# Minibinder design against a Massilia phage head closure protein

The target was a phage head closure protein from Massilia, possibly a single domain of it.

Target sequence: MMDEKVTFQTPSAGKDSAGQVVGGWTSLDPVWADARFPTGAEVVRGGLTVATKRASFRVRARADVDTTMRLLHNGEAYDIQAVLPDSKDRRFMFVVCESAK

Starting binder sequence: GDEDYDYGFFSKEDLEAFAKFIEKYMAEPVKEIDKEELEKIVEEARRLIKEGAHPNFVMLDIVTLAKDLGVKLSTLELFQAVRELRKEKNNQ

This is the structural model for those sequences.
Amino acid sequence: MMDEKVTFQTPSAGKDSAGQVVGGWTSLDPVWADARFPTGAEVVRGGLTVATKRASFRVRARADVDTTMRLLHNGEAYDIQAVLPDSKDRRFMFVVCESAK
Amino acid sequence: GDEDYDYGFFSKEDLEAFAKFIEKYMAEPVKEIDKEELEKIVEEARRLIKEGAHPNFVMLDIVTLAKDLGVKLSTLELFQAVRELRKEKNNQ
């Protein structure tokens, strides 16, 4: 069930040669998502803190999201690593994310 | 019949797209997975399946787990493991 609200953001003026965002981020309209925050590494490693926070979001399919963008969820920014189609329902897609912090 | 386990996770096009993602995402130097690591990954997949997670979410959670563990996981090994878990659930 899509009950998490997320906001995609695109670099306002692009990125410099080092990949750093110039001019901040421009927000798109918020959308609903189904979100998962994998905890398997903590379980397997006996509770050790994982350096990278990972999240996957299922949203309605759209062509204007790519890996130069980020996603805001509950005040946290995530870098987008991949956009993949939903294998069961082509009206949806998955956005694979890692912590921006 | 064959439809009983038709969790045909991907069409041909989806399989190719997901395989490219795995190749890129797992491109860092990693060690070959051993039996104990595979068993841990399979156990996590079992947990996710019992929760009723979307098949793509199960696949994504397992790929990220493998990456965090630093082990190489092929698309074929992942599909075989998930399929075996579905057989186990269906036999209960």
């Amino acid at each position: 069930m899509m009950d998490e609200k997320v906001t995609f953001q695109t670099p306002s003026a692009g990125k410099d040669s080092a990949g750093q965002v110039v001019g901040g981020w421009t927000s798109l309209d918020p959308v609903w998502a189904d979100a998962r925050f994998p905890t398997g590494a903590e379980v397997v490693r006996g509770g050790l803190t994982v350096a990278t926070k990972r999240a996957s979001f299922r949203v309605r399919a759209r062509a204007d999201v790519d890996t130069t963008m980020r996603l805001l969820h509950n005040g946290e920014a995530y870098d987008i690593q991949a956009v993949l189609p939903d294998s069961k329902d082509r009206r949806f897609m998955f956005v694979v994310c890692e912590s921006a912090k | 019949g064959d439809e009983d386990y038709d969790y045909g996770f991907f069409s041909k096009e989806d399989l190719e797209a997901f395989a490219k993602f795995i190749e890129k995402y797992m491109a860092e130097p990693v060690k070959e997975i051993d039996k104990e690591e595979l068993e841990k990954i399979v156990e996590e997949a079992r947990r996710l399946i019992k929760e009723g997670a979307h098949p793509n979410f199960v696949m994504l959670d397992i790929v990220t787990l493998a990456k965090d563990l630093g082990v190489k996981l092929s698309t074929l090994e992942l599909f075989q493991a998930v399929r075996e878990l579905r057989k186990e659930k269906n036999n209960q």

All structures and binding effects described here were computed from modelled interfaces rather than measured.

Variant 1. D34N/N56S was made on the starting design, which served as the first reference. Binder Asp34, in a loop, had no consistent target contact, while Asn56 in helix 3 hydrogen-bonded to target Ser87, including its backbone, and lay against target Phe94. Computed binding went down, and the reference was kept. The binder adopted a different pose, in which its new serine hydrogen-bonded to target Ser56 and Asn34 remained clear of the target. Serine may have been too short to keep the Ser87 bonds, although the two swaps were not separated.

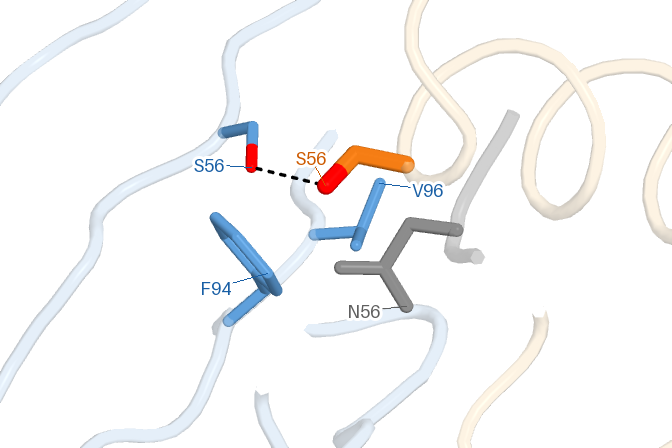
N56S near target Ser56, Phe94 and Val96, with the old binder laid onto the new pose, the old side chain in gray, the new one in orange and target residues in blue. In every panel, a dashed line is a polar contact in that particular model; the text goes by what most predictions agree on, which may be fewer bonds.

Variant 2. L85V shortened a helix 4 residue of the binder that had no lasting contact with the target. The variant was predicted to bind more tightly and became the reference. Val85 made no regular contact either, but binder Asp6 and Phe9 gained backbone hydrogen bonds to target Lys88, and binder Phe57 added target Ala35 to its neighbours. Any effect was presumably indirect, and the contacts did not show how it arose.

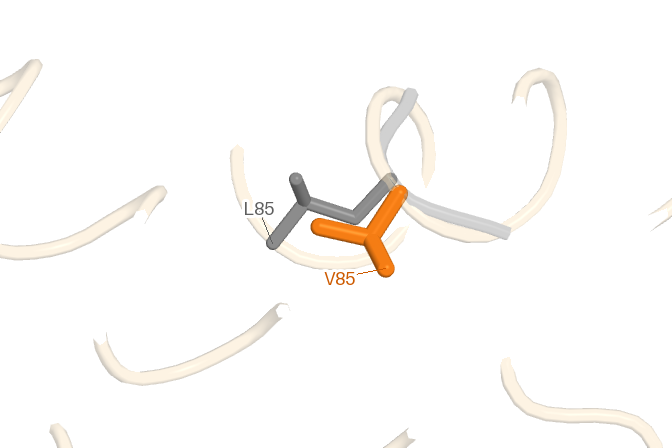
L85V, with no target residue close enough to be drawn.

Variant 3. D14E/F21I changed two residues of helix 1. Binder Asp14 had touched target Ser87 and formed a salt bridge with Arg90, and binder Phe21 had covered target Ala82, Leu84 and Val96. Computed binding fell sharply, so neither swap was kept. The model could not place the binder reliably. Isoleucine may have covered the hydrophobic patch less well than a broad ring, or the longer glutamate may have fitted poorly beside Arg90.

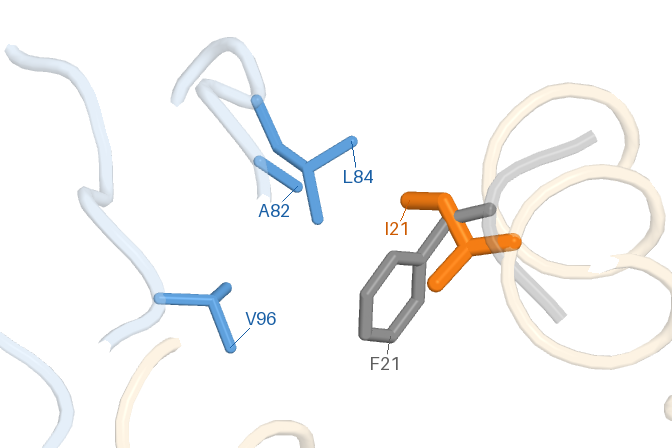
F21I beside target Ala82, Leu84 and Val96, with the variant laid onto the earlier design's pose.

Variant 4. F21L/F57Y altered two binder phenylalanines. Phe21 had rested on the target's Ala82, Leu84 and Val96 patch, and Phe57 in helix 3 had sat among target Asp34, Ala35, Arg36, Ser56, Arg58 and Phe94. This was a much poorer predicted binder and was dropped. Leu21 only grazed target Ala82 and Val96, while Tyr57 hydrogen-bonded to Asp34 and stayed packed against just Arg36 and Phe94. Binder Lys24 and Asn56 found new hydrogen bonds, but the backbone bonds to target Lys88 and the bond from binder Tyr25 to target Arg54 were lost. Thinner packing at both sites probably outweighed the polar gains.

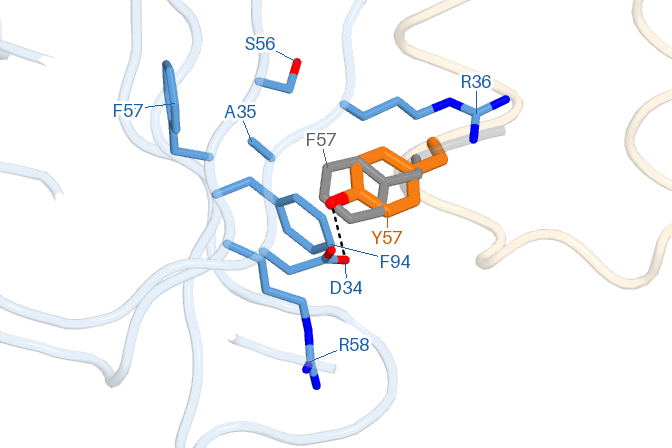
F57Y among target Asp34, Arg36, Ser56, Arg58 and Phe94.

Variant 5. R47H/H54Y replaced binder Arg47, which lay in helix 2 near the like charge of target Arg36, and binder His54, in the loop before helix 3. The histidine had hydrogen-bonded to target Asp86 and nestled against Arg58, Lys88 and Phe94. The pair was expected to hurt binding badly, and the reference stood. No dependable pose emerged. Tyrosine may have been too long for the histidine's site, though R47H could also have contributed.

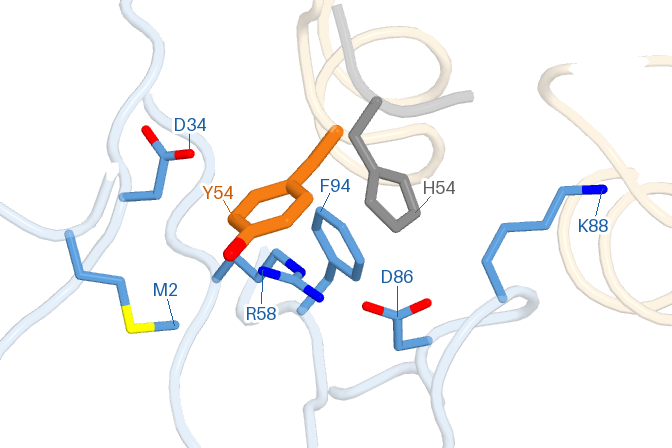
H54Y near target Arg58, Asp86, Lys88 and Phe94, with the variant laid onto the earlier design's pose.

Variant 6. H54D, on its own, put an acid in place of the binder histidine that had bonded to target Asp86 between Arg58, Lys88 and Phe94. The variant was predicted to bind far more weakly and was discarded. Its placement on the target was uncertain. Although two basic target residues were nearby, aspartate would have faced the negative charge of Asp86, with no ring for packing and no side-chain hydrogen to donate. The single swap suggested that His54 was an important anchor.

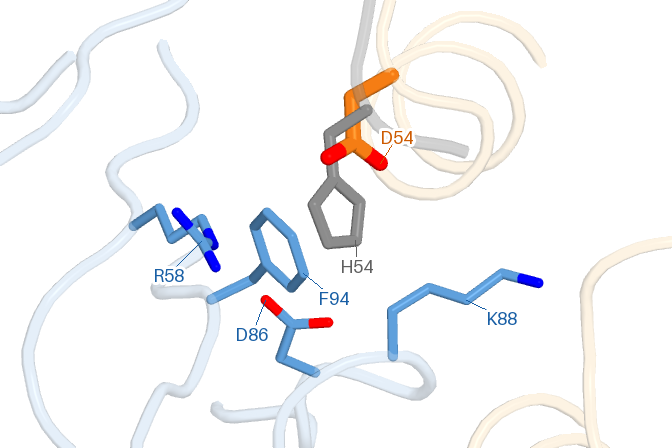
H54D with target Arg58, Asp86, Lys88 and Phe94.

Variant 7. D6W/K40D changed binder Asp6, in the N-terminal loop, which had a backbone hydrogen bond to target Lys88, and binder Lys40 in helix 2, which had no persistent contact in the reference. Computed binding dropped steeply, and both swaps were left behind. Binder Asp40 and Glu36 each formed a salt bridge with target Arg45, but Trp6 did not settle on the target, and binder Phe9 also lost its bond to Lys88. The new charge pairs, probably exposed to water, may have offered little, while tryptophan may have disturbed the loop.

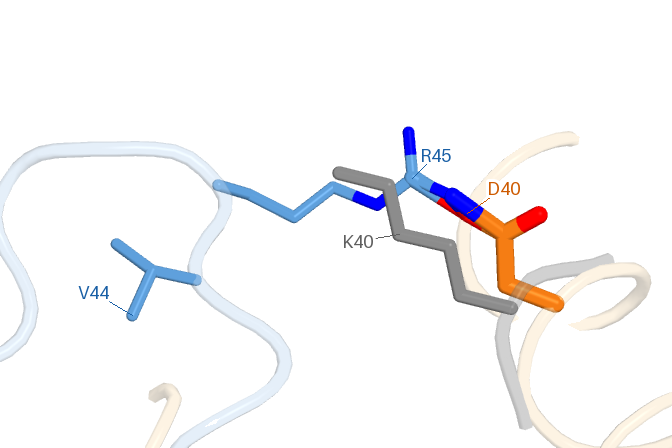
K40D next to target Val44 and Arg45.

Variant 8. D14E/F57Y lengthened the binder acid that had paired with target Arg90 and added a hydroxyl to the ring enclosed by target residues including Asp34, Arg36 and Phe94. The result was a far poorer predicted binder, which left the reference unchanged. The model gave no trustworthy pose. Each swap had already appeared in an unfavourable pair, so neither could be singled out. Even small additions may have upset the fit at these sites.

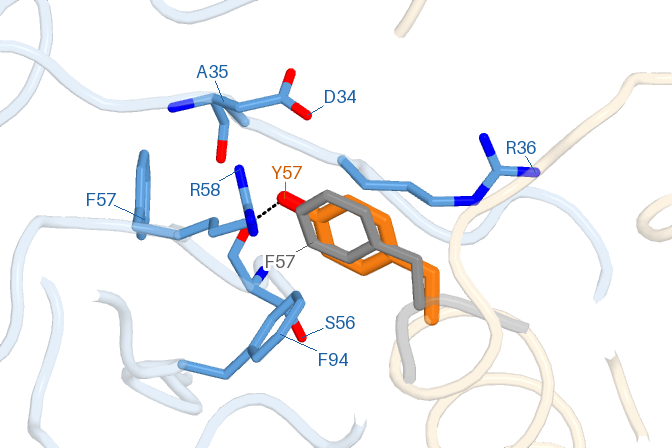
F57Y surrounded by target Asp34, Ala35, Arg36, Arg58 and Phe94.

Variant 9. D14Y/F57D exchanged an acid for a ring at one site and a ring for an acid at the other. Binder Asp14 had contacted target Ser87 and Arg90, and binder Phe57 had filled the site between target Arg36, Arg58 and Phe94. Computed binding was about unchanged, and the reference was retained. Tyr14 lay across target Leu84, Pro85 and Ser87, and Asp57 formed a salt bridge with target Arg36. Binder Asn56 also gained a bond to the backbone of target Pro85, and binder Arg47 no longer sat close to Arg36. These changes plausibly offset the lost ring packing and Arg90 bridge, so neither original residue appeared indispensable.

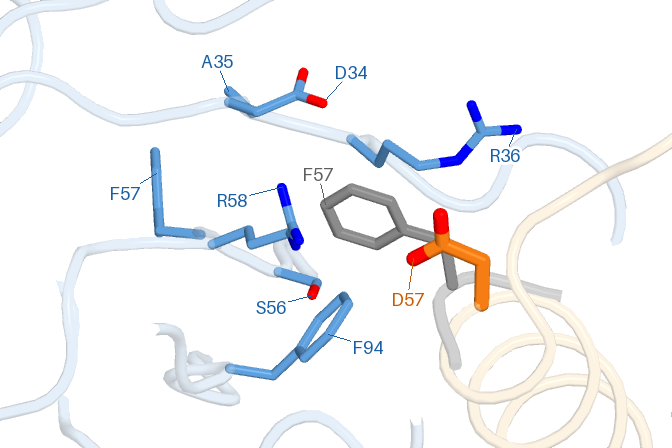
F57D near target Asp34, Arg36, Arg58 and Phe94.

Variant 10. H54L/F57Q removed two neighbouring binder rings, both of which had leaned on target Arg58 and Phe94. His54 had also supplied the hydrogen bond to target Asp86. The swaps were expected to hurt binding greatly and were not carried forward. No well-defined complex was obtained. Leucine could not bond to Asp86, and glutamine offered neither a ring nor a charge to pair with target Arg36, so both may have played a part.

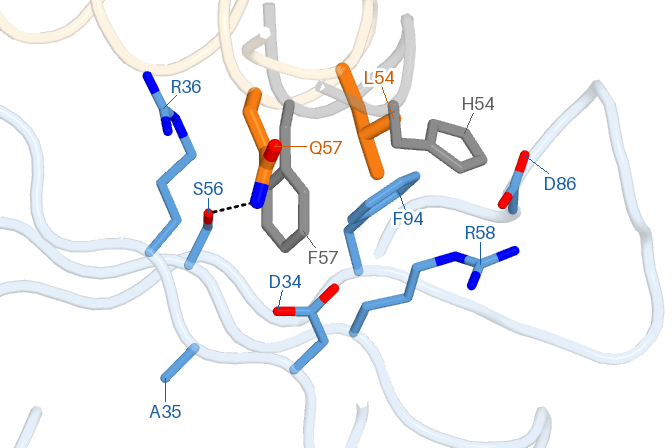
H54L and F57Q with target Asp34, Arg36, Arg58, Asp86 and Phe94.

Variant 11. F57Y/D61Y placed two tyrosines one turn apart on helix 3. Binder Phe57 and Asp61 had both touched target Arg36, the aspartate through a salt bridge. Predicted binding went down heavily, and the variant was set aside. Its pose could not be established with confidence. Two bulky rings may have crowded Arg36 while depriving it of its acidic partner.

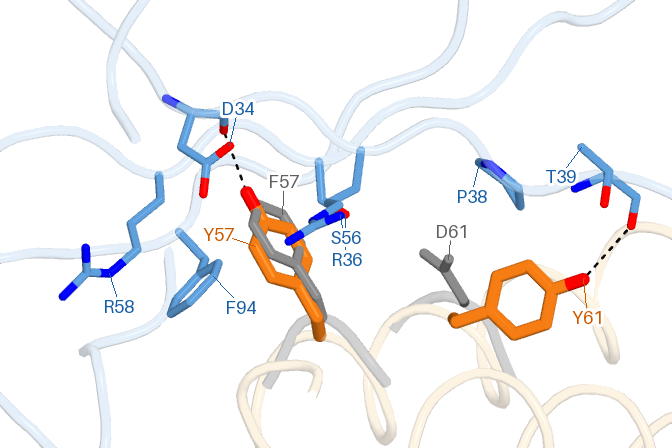
F57Y and D61Y near target Asp34, Arg36, Pro38 and Phe94.

Variant 12. F21E/D61Q put a charge where binder Phe21 had covered target Ala82, Leu84 and Val96, and neutralized the position where binder Asp61 had paired with target Arg36. The variant was predicted to bind much more weakly, so the reference stayed. The model did not settle on a convincing arrangement. Burying a carboxylate against hydrophobic side chains is usually costly, and losing the salt bridge may have added to that cost.

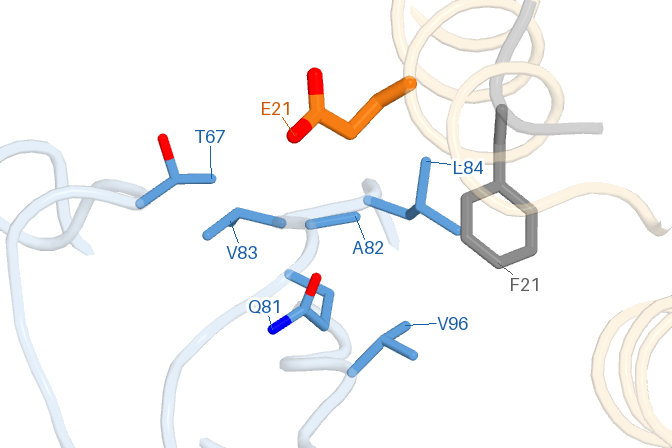
F21E by target Ala82, Leu84 and Val96, with the variant laid onto the earlier design's pose.

Variant 13. S11T added a methyl group to binder Ser11, a loop residue just before helix 1 that only brushed target Arg90. Computed binding went down by a wide margin, and the swap was rejected. No reliable pose was found, and so faint a contact did not explain the size of the loss. The branched side chain might have altered the turn into the helix.

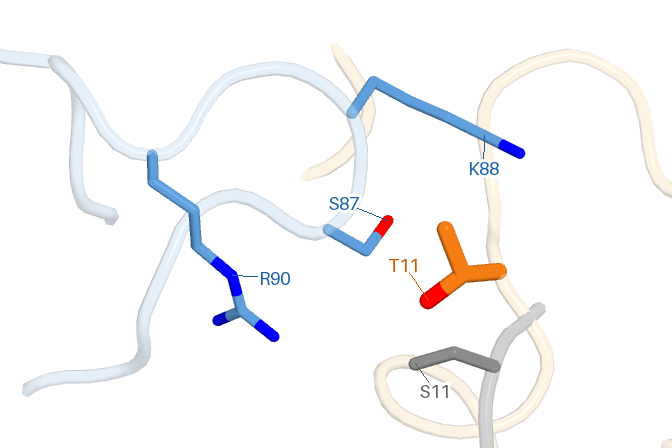
S11T near target Ser87, Lys88 and Arg90, with the variant laid onto the earlier design's pose.

Variant 14. N56S/D68S introduced two serines into helix 3. Binder Asn56 had hydrogen-bonded to target Ser87 and touched Phe94. Binder Asp68 had a salt bridge with target Arg54, a backbone hydrogen bond to Arg45 and a contact with Ala41. This was a considerably poorer predicted binder and was not kept. The binder's position was left unresolved. Weakening polar attachments at both ends of the helix was a plausible cause, though neither swap was tested alone.

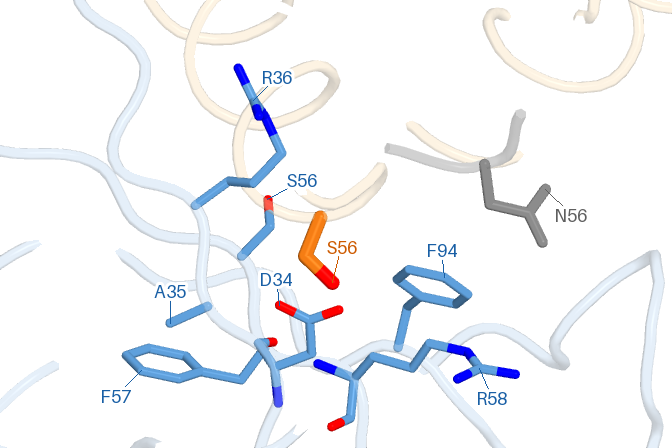
N56S with target Asp34, Arg36, Ser56, Arg58 and Phe94, the variant laid onto the earlier design's pose.

Variant 15. A53I/T64F enlarged two binder residues. Ala53, in the loop before helix 3, had scarcely reached target Arg36, and Thr64, within that helix, had touched target Pro38 and Arg54. The pair was expected to help binding and became the new reference. Ile53 packed against Arg36, while Phe64 kept the threonine's neighbours and extended to target Ala55 and Val96. Binder Glu37 gained a salt bridge with target Arg45, and binder Arg47 was no longer near Arg36. The N-terminal loop traded its backbone bonds to target Lys88 for one to Ser87. Filling spare room with nonpolar side chains was the likely benefit, but the share of each swap was unknown.

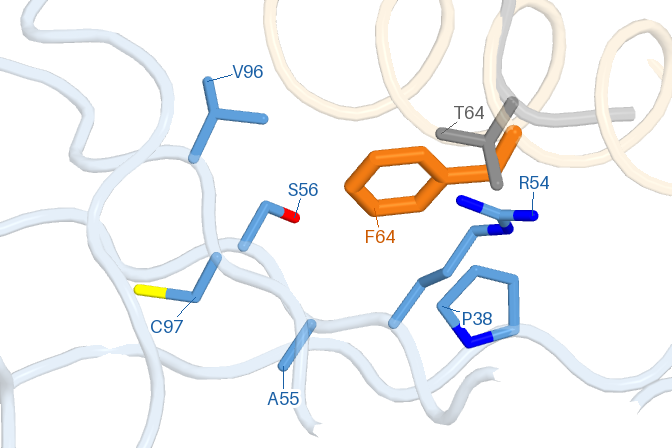
T64F among target Pro38, Arg54, Ala55 and Val96.

Variant 16. F10Y/A17K changed binder Phe10, a loop residue resting on target Ser87, and binder Ala17 in helix 1, which touched target Pro85. The variant was predicted to bind about as well as the reference and did not replace it. Tyr10 kept the Ser87 contact and added packing and a hydrogen bond to the backbone of target Lys88, while Lys17 still touched Pro85. The extra bond may have done little more than replace one to water.

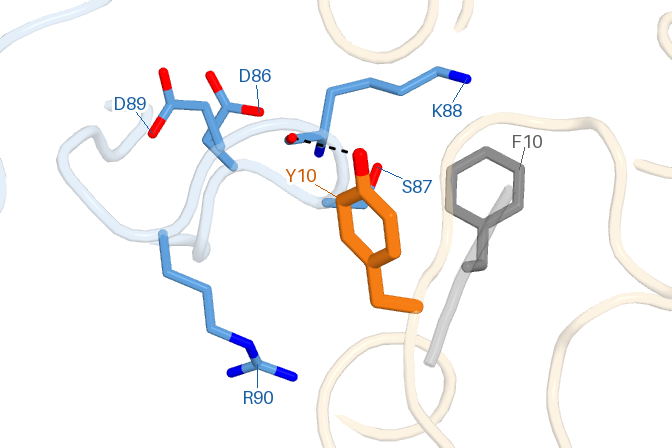
F10Y beside target Ser87, Lys88 and Arg90.

Variant 17. F18Y/N56D added a hydroxyl to binder Phe18, which lay on target Leu84 from helix 1, and a charge at binder Asn56, which had bonded to target Ser87 and touched Phe94. Computed binding went up, and this variant took over as the reference. Tyr18 stayed on Leu84, and Asp56 kept both hydrogen bonds to Ser87 despite lying near the like charge of target Asp86. Binder Asp6 and Phe9 regained their backbone bonds to target Lys88, and binder Tyr25 added a contact with target Gln81. Aspartate has the reach of asparagine and may have accepted the Ser87 bonds more strongly, but the gain could not be assigned to either swap.

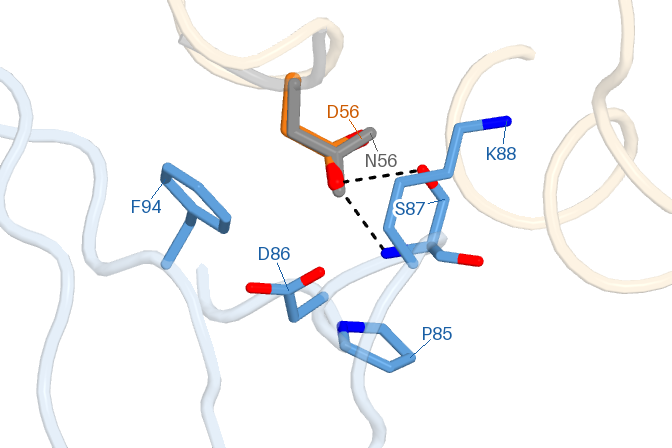
N56D with target Asp86, Ser87, Lys88 and Phe94.

Variant 18. F57H put a smaller, more polar ring in place of binder Phe57, which had packed among target Asp34, Ala35, Arg36, Ser56, Arg58 and Phe94. The variant was predicted to bind more weakly, and phenylalanine was retained. His57 reached only Asp34, Arg36 and Phe94 of those neighbours. Binder Tyr18 gained a hydrogen bond to the backbone of target Pro85, but the N-terminal loop lost its bonds to target Lys88. Histidine probably filled the site less completely, without the salt bridge that aspartate had offered in variant 9.

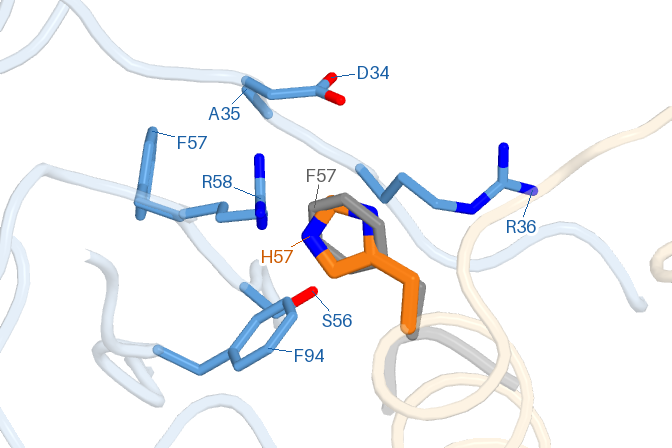
F57H among target Asp34, Ala35, Arg36, Ser56, Arg58 and Phe94.

The best design overall was variant 17, which carried F18Y/A53I/N56D/T64F/L85V. It was predicted to bind far more tightly than the starting design, and its interface was modelled with confidence.

Final binder sequence: GDEDYDYGFFSKEDLEAYAKFIEKYMAEPVKEIDKEELEKIVEEARRLIKEGIHPDFVMLDIVFLAKDLGVKLSTLELFQAVREVRKEKNNQ

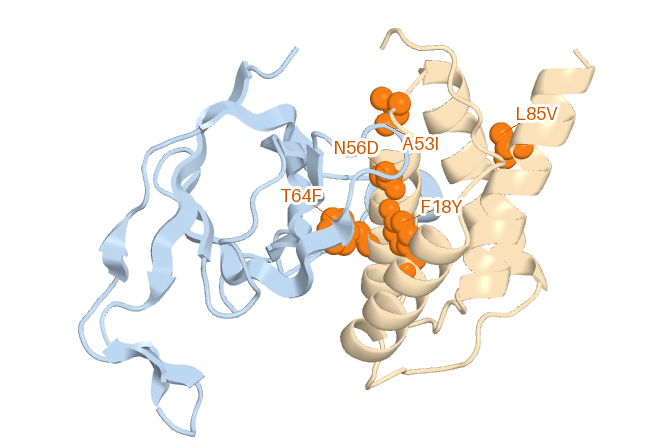
The whole final complex, with the target in pale blue, the binder in pale orange and the side chains that differ from the start as orange spheres.

Against this target, the predictions favored broad nonpolar coverage of the exposed strands. Binder Phe21 and Tyr18 covered the region around target Leu84, Leu60 and Phe64 met Val96, Ile53 lay on Arg36, and Phe57 sat between Arg36, Arg58 and Phe94. Around that core, they favored polar groups of the right reach: binder His54 for target Asp86, Asp56 for Ser87, and Asp61 and Asp68 for Arg36 and Arg54. Binder position 14 accommodated either aspartate facing target Arg90 or, alongside F57D, tyrosine lying on Leu84 and Pro85.

The clearest things to avoid, judged by predicted binding after single swaps, were aspartate at binder position 54, threonine at 11 and histidine at 57. Paired swaps also argued, less directly, against other replacements for His54, non-aromatic residues at 21, tyrosine at 57, serine at 56 or 68, glutamate at 14 and losing the acid at 61. New polar contacts at the rim brought no evident gain on their own, and the predictions favored filling nearby space while keeping the existing anchors in place.